Student: A tyrosine on one strand of the target touches three residues of the starting nanobody. How do changes around this site fare against the SSU ribosomal protein S30P/sigma 54 modulation protein from Gammaproteobacteria?

The target sequence: MIIDITSKSIDITPTIRERIENRFAKLEKPQIPLIKPQVIITREKQDYKVEAKIGVPNGQLFASEQHEDLYAAINGLGHKLERQLRRHHTKPITERVDSSLDVNQSASSNL

The starting nanobody, numbered sequentially: QVQLVESGGGLVQAGGSLRLSCAASRRLDGLIFMAWFRQAPGKEREFVAKINIVDSFTTYGDSVKGRFTISRDKGKNTVYLQMDSLKPEDTAVYYCAAADPDNRGSGEEKYAYWGQGTQVTVSS

This is the structural model for those sequences.
């Protein structure tokens, strides 16, 4: 997985890149490709702030985590993204199918 | 595994200075923090200072801020604690500790590796 990792505050070492790549590899699903994942790392006083932006089919994921331990922040970021992916993956397909099949009905709920 | 060995402790008069060293058995890259803790007789161990290995960001305990400086040598596996304006209250055993990314916990529990300690005694 190619991840665009940037920071104006710290050097992105091979160790940091590897940790991010390994954590993000756990997010990969065959049915939900991760599109142009981006990670930004910022030093904010005692903490690191890690932010992610990831494209997915029919959407985009954004998460942020802050911790004085960079690798704990990366892990927390990964957990937040994983939760969002589960919500995205479990969205009812029937809402789109029902909307398509409900062209005959006067009341519609477009979800 | 990381082994830590402190050195530089001793007896010093109040107002004096002392420099502690902590040698690690391997390179520091891959660790999160190197830190100094201290324990005076009859007291709980307290945080003194830490240095973030990623970017050398430093954090100090309130009782030592402005008097102590933690630092590291580039290319060496050594961390230092420069202690200036020493007070009798600084008398303690000083411990070096290291945290790595695989350790969970907060405070002292974050640190998986500890040295045996070095005594610092500040006489009035």
């Amino acid at each position: 997985m190619i991840i665009d990792i940037t920071s104006k505050s710290i050097d992105i070492t091979p160790t940091i890149r590897e940790r991010i790549e390994n954590r993000f590899a756990k997010l990969e699903k065959p049915q939900i490709p991760l599109i142009k994942p981006q990670v930004i790392i910022t030093r904010e006083k005692q903490d690191y702030k890690v932010e992610a932006k990831i494209g997915v089919p029919n959407g985009q994921l954004f998460a942020s985590e802050q911790h004085e331990d960079l690798y704990a922040a990366i892990n927390g970021l990964g957990h937040k993204l994983e939760r969002q992916l589960r919500r995205h993956h479990t969205k009812p397909i029937t809402e789109r199918v029902d909307s398509s099949l409900d062209v005959n009905q006067s009341a519609s709920s477009n979800l | 595994q990381v082994q830590l060995v402190e050195s530089g402790g001793g007896l010093v008069q109040a107002g004096g200075s002392l420099r502690l060293s902590c040698a690690a058995s391997r390179r520091l890259d891959g660790l999160i923090f190197m830190a100094w803790f201290r324990q005076a007789p009859g007291k709980e161990r307290e945080f003194v200072a830490k240095i973030n290995i990623v970017d050398s960001f430093t954090t100090y305990g309130d009782s030592v801020k402005g008097r102590f400086t933690i630092s590291r040598d580039k290319g060496k596996n050594t961390v230092y604690l420069q202690m200036d304006s020493l007070k009798p209250e600084d008398t303690a055993v000083y411990y070096c500790a290291a945290a790595d990314p695989d350790n969970r916990g907060s405070g002292e529990e974050k640190y998986a590796y500890w040295g045996q300690g070095t005594q610092v005694t500040v006489s009035s």

Tutor: That is target Tyr48. Every structure and effect here is computed, with no input from binding measurements. Each variant substitutes nanobody residues and is compared with the baseline, the best design so far.

Student: What about Pro101Gly, Asp102Asn and Lys110Asn in CDR3? The proline rests on target Arg19 and Tyr71, the aspartate grazes Arg19, and the lysine pairs with Asp69.

Tutor: Predicted affinity decreases sharply, and no reliable complex emerges. Glycine may loosen the loop, while asparagine cannot form a salt bridge.

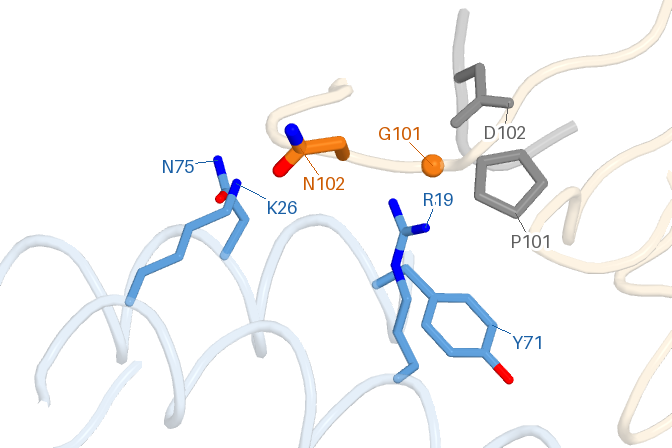
Pro101Gly and Asp102Asn near target Arg19 and Tyr71, with old side chains gray, new ones orange and target residues blue. Here and below, any dashes link polar atoms that lie close in one sampled model; the discussion ignores those that don't recur across predictions.

Student: And Ile32Arg, Asn52Phe and Phe57Gln? In CDR1, Ile32 touches target Asp69. In CDR2, Asn52 hydrogen-bonds to Tyr48, and Phe57 lies against Arg43, Lys45 and Gln46.

Tutor: This scores far below the baseline, with no trustworthy pose. Losing a hydrogen-bonding side chain and two hydrophobic ones could explain it.

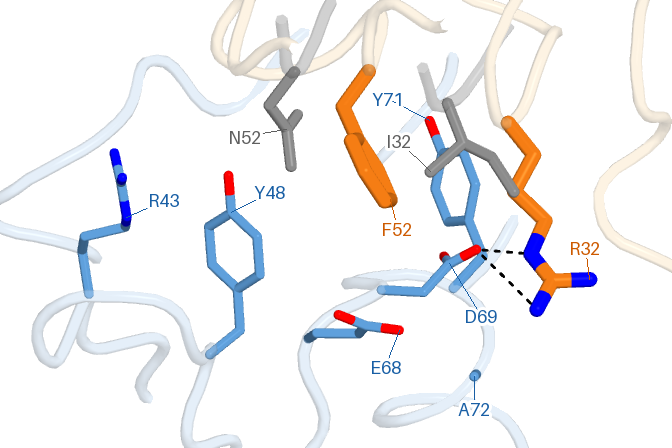
Asn52Phe and Ile32Arg near target Tyr48 and Asp69.

Student: Take Ile32Val, Asp55Ser and Pro101Gln. Asp55 touches target Ile10, pairs with Arg43 and hydrogen-bonds to Tyr48.

Tutor: The calculation strongly disfavors them and leaves the placement uncertain. Serine gives up the charge facing Arg43, one plausible cost.

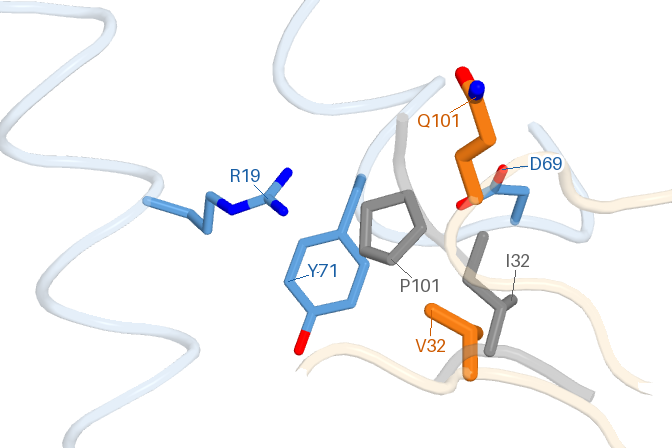
Ile32Val and Pro101Gln overlaid on the baseline pose, near target Asp69 and Tyr71.

Student: How about Phe33Tyr, Asp55Phe and Thr59Tyr? Phe33 contacts target Glu68, and Thr59 brushes Gln46.

Tutor: They come out far behind in the prediction, without a dependable pose. Asp55's charge disappears again, and the added bulk may not fit.

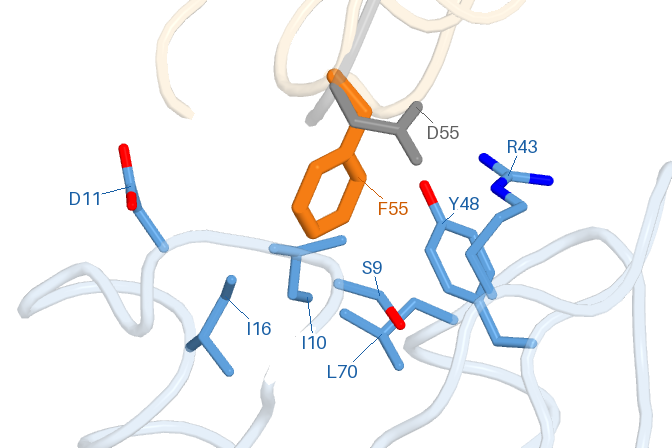
Asp55Phe overlaid on the baseline pose, near target Ile10, Arg43 and Tyr48.

Student: What of Phe33Ala, Phe57Ser and Glu109Asp? Both rings touch the target, while Glu109 has no lasting contact.

Tutor: These are expected to reduce affinity greatly. The binder's position is unresolved, perhaps because two broad packing surfaces vanish.

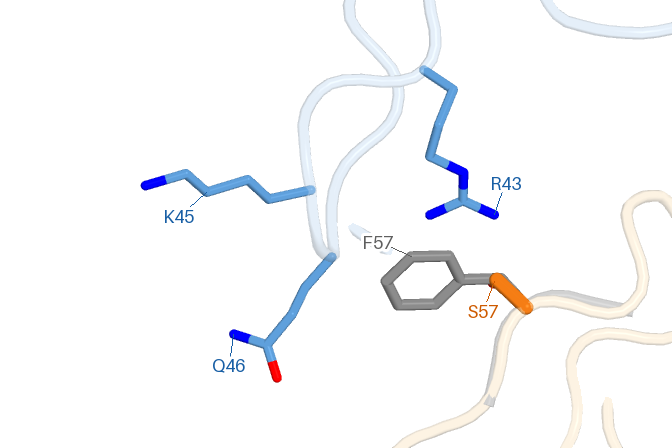
Phe57Ser overlaid on the baseline pose, near target Arg43, Lys45 and Gln46.

Student: Suppose Phe57Trp enlarges the ring beside target Lys45, and Pro101Gly removes the proline against Tyr71?

Tutor: That variant scores far below the baseline and has no convincing pose. It shares Pro101Gly with an earlier variant, so tryptophan itself may not be responsible.

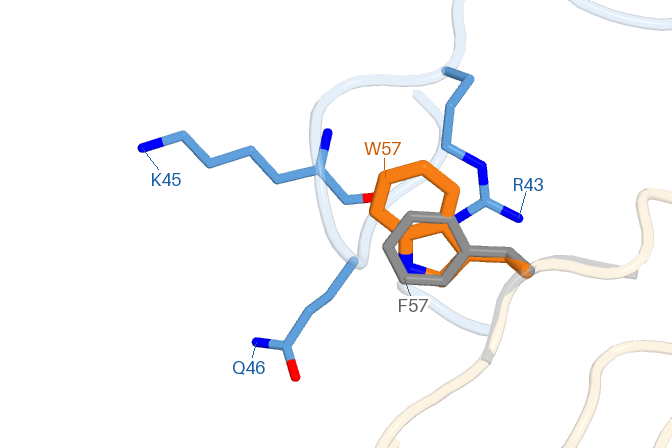
Phe57Trp overlaid on the baseline pose, near target Arg43, Lys45 and Gln46.

Student: Consider Lys50Glu, Val54Trp and Phe57Arg. Lys50 forms a salt bridge with target Glu68, and Val54 nestles against Tyr48 and Leu70.

Tutor: Predicted affinity decreases steeply, and no clear arrangement appears. Repulsion is plausible, since glutamate would face target Glu68 and arginine would face Arg43 and Lys45.

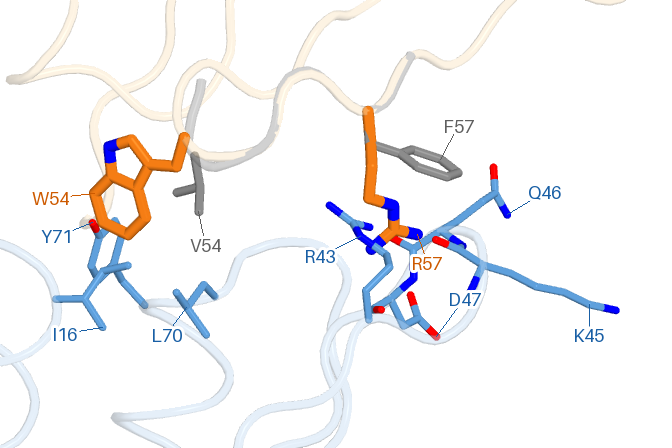
Val54Trp and Phe57Arg overlaid on the baseline pose, near target Leu70, Arg43 and Lys45.

Student: And Leu31Phe, Asn52Asp and Gly105Arg? Of the old residues, only Asn52 has a steady partner, target Tyr48.

Tutor: The calculation favors this variant, and all three substitutions enter the baseline. Asp52 keeps the hydrogen bond to Tyr48 and adds a salt bridge to target Arg43. Binder Asp102 gains contacts with target Asp69 and Tyr71, while binder Lys110 loses its bridge to Asp69. Phe31 and Arg105 make no consistent contact, so an acid of asparagine's size beside Arg43 is the likeliest cause, though it is not isolated.

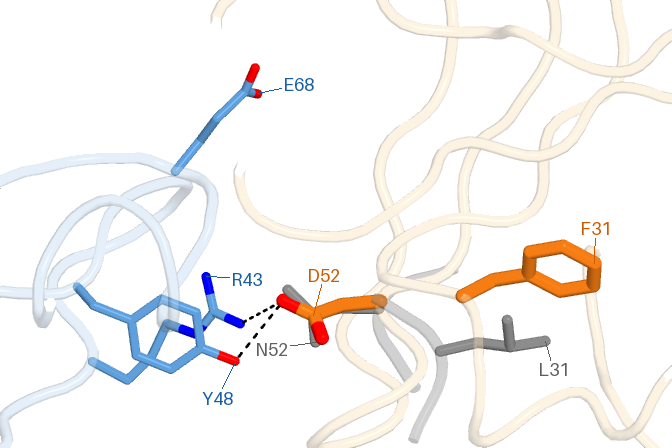
Asn52Asp and Leu31Phe, with target Arg43, Tyr48 and Glu68.

Student: What about Ile32Arg, Thr59Leu and Asp102Leu? Ile32 now touches target Asp69 and Tyr71, Thr59 skims Gln46, and Asp102 hydrogen-bonds to Asn75 and, through a backbone interaction, Asp69.

Tutor: They fall far behind in the prediction, with no credible pose. Leucine's side chain cannot hydrogen-bond, and arginine may fit poorly in place of isoleucine.

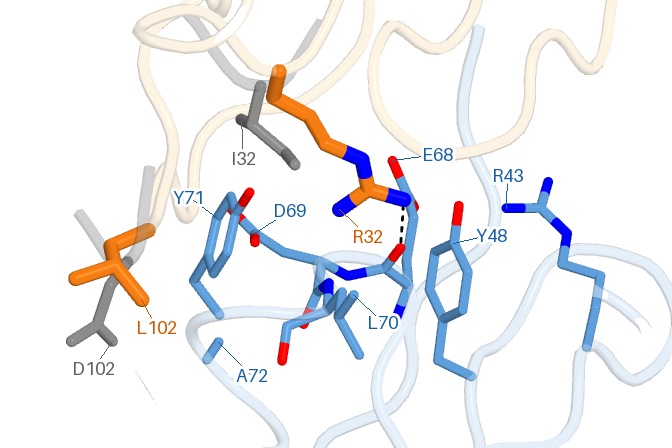
Asp102Leu and Ile32Arg near target Asp69, Tyr71 and Ala72.

Student: How do Lys50Arg and Ser106Arg fare? Lys50 pairs with target Glu68, while Ser106 has no regular partner.

Tutor: They are expected to enhance affinity, and both join the baseline. Each arginine forms a salt bridge with Glu68, which binder Lys110 no longer pairs with. Binder Arg104 also gains a bridge to target Glu65 and a backbone hydrogen bond with His67. Long, positive side chains probably suit this acidic stretch, although neither substitution earns separate credit.

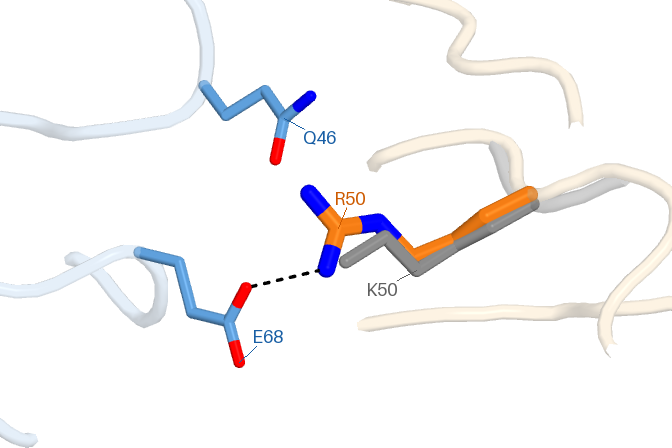
Lys50Arg near target Gln46 and Glu68.

Student: Then Asp52Glu and Pro101Val? The aspartate links target Arg43 and Tyr48, and the proline touches Tyr71.

Tutor: Predicted affinity decreases markedly, and the pose is unreliable. Glutamate keeps the charge but may overreach, while valine lacks proline's backbone constraint.

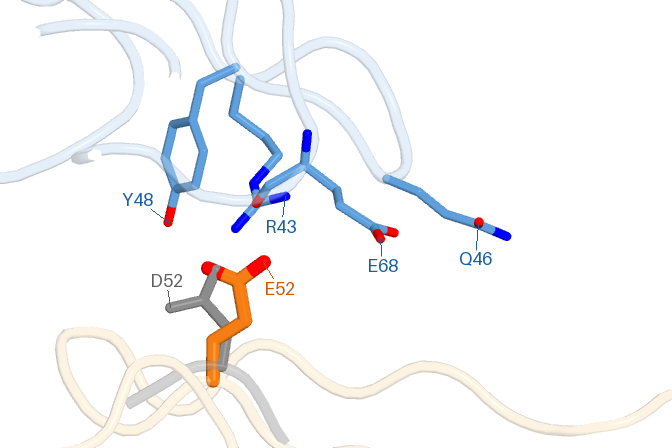
Asp52Glu overlaid on the baseline pose, near target Arg43 and Tyr48.

Student: Take Ile32Phe, Arg50Thr and Asn103Tyr. Ile32 meets target Asp69 and Tyr71, Arg50 pairs with Glu68, and Asn103 lightly touches His67, Asp69 and Ala72.

Tutor: This scores far below the baseline, with no settled placement. Threonine forfeits a salt bridge, and the rings may crowd the interface.

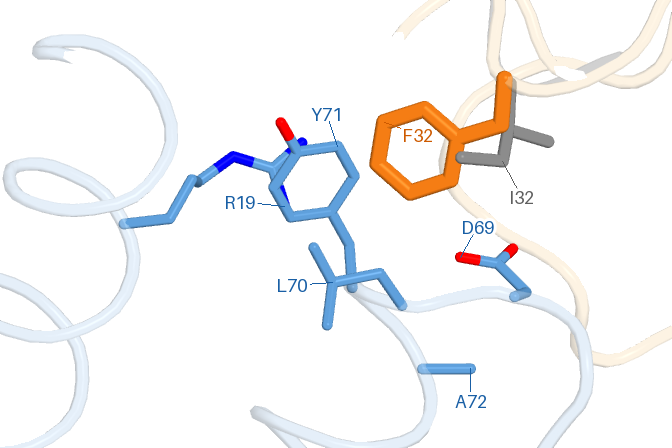
Ile32Phe overlaid on the baseline pose, near target Asp69 and Tyr71.

Student: What of Val54Pro, Arg104Ala and Lys110Ser? Val54 now lies against target Leu70 and Tyr71, Arg104 pairs with Glu65, and Lys110 again pairs with Asp69.

Tutor: The set is heavily disfavored by the calculation, which finds no firm pose. Two charge pairs are removed, and proline may distort CDR2.

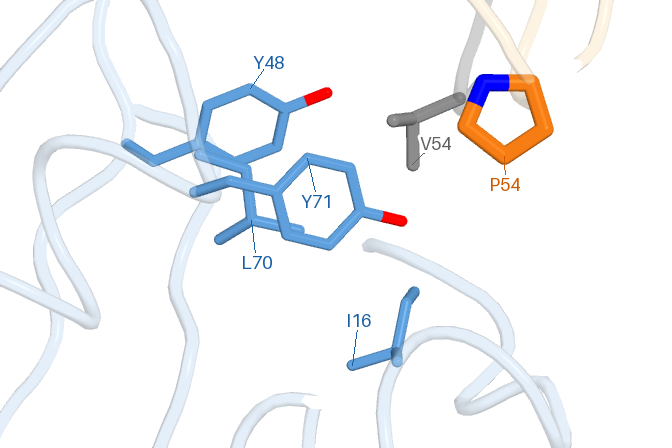
Val54Pro overlaid on the baseline pose, near target Leu70 and Tyr71.

Student: And Arg50Phe with Arg106Tyr, replacing both arginines on target Glu68?

Tutor: They come out far behind in the prediction. The nanobody adopts a different pose, where neither ring makes steady contact. This suggests the charges help hold its orientation.

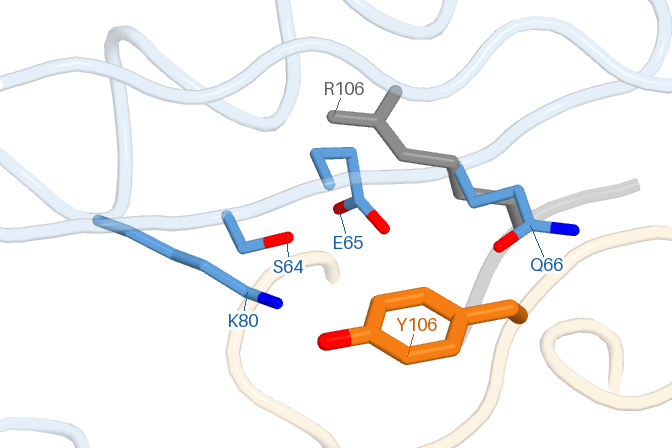
Arg106Tyr near target Glu65 and Gln66, with the old binder laid onto the new pose.

Student: How about Phe33Asn, Arg50Asn and Pro101Thr? The first two old residues contact target Glu68, and the proline contacts Tyr71.

Tutor: A large reduction in affinity is expected, and the geometry is uncertain. Small polar groups probably replace neither the packing nor the charge.

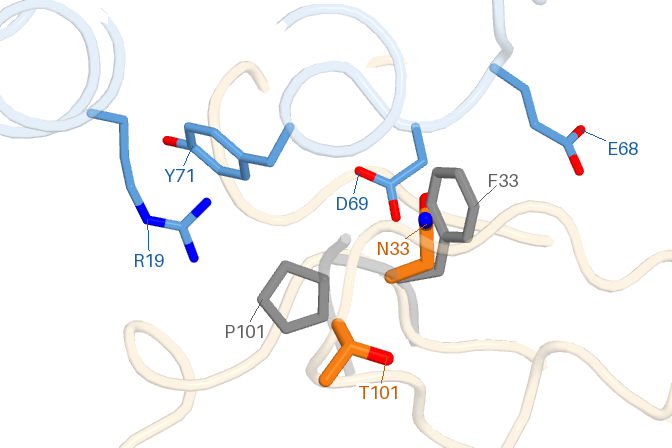
Pro101Thr and Phe33Asn overlaid on the baseline pose, near target Tyr71 and Glu68.

Student: What about Asp52Glu with Arg105Gly? Asp52 engages target Arg43 and Tyr48, while Arg105 only grazes His67 and Glu68.

Tutor: This scores far below the baseline, without a reliable pose. Both Asp52Glu variants fare poorly, hinting that length matters there, but Arg105 may contribute in ways its contacts do not explain.

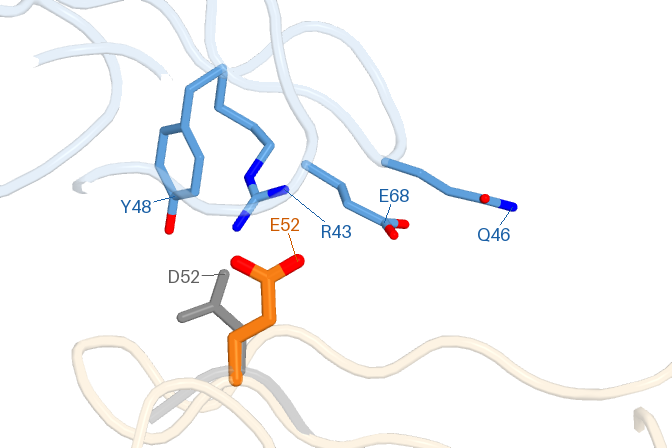
Asp52Glu overlaid on the baseline pose, near target Arg43, Gln46 and Tyr48.

Student: Which design is best overall?

Tutor: It carries Leu31Phe, Lys50Arg, Asn52Asp, Gly105Arg and Ser106Arg. It scores far above the start, with a confidently predicted interface.

Its sequence is: QVQLVESGGGLVQAGGSLRLSCAASRRLDGFIFMAWFRQAPGKEREFVARIDIVDSFTTYGDSVKGRFTISRDKGKNTVYLQMDSLKPEDTAVYYCAAADPDNRRRGEEKYAYWGQGTQVTVSS

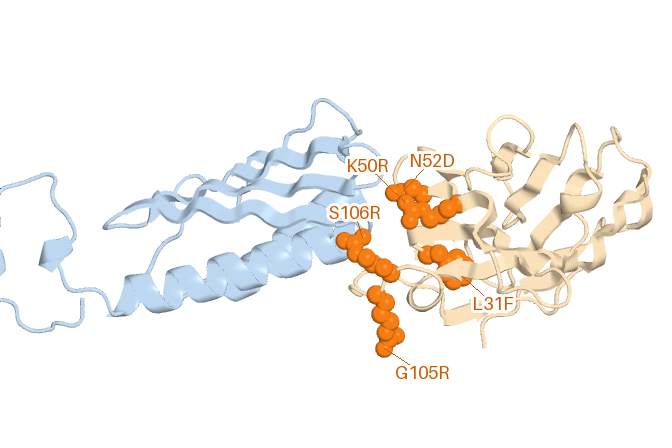
The final complex, with the target pale blue, the binder pale orange and changed side chains as orange spheres.

Student: So what does this target want from a binder?

Tutor: The predictions favor matched charges on two patches. Short acids at binder positions 52 and 55 meet target Arg43 and Tyr48. Binder Arg50 and Arg106 meet target Glu68, while Arg104 and Lys110 pair with Glu65 and Asp69.

Around those pairs, binder Ile32, Val54 and Pro101 supply compact hydrophobic surfaces against target Tyr71, and binder Asp102 hydrogen-bonds to target Asn75. The rings of binder Phe33 and Phe57 cover target Glu68 and the Arg43, Lys45 and Gln46 patch, respectively.

The predictions disfavor variants that remove or reverse those charges, lengthen Asp52, replace Pro101 or reshape the packing residues. Because substitutions always come in groups, each single-position preference remains an inference.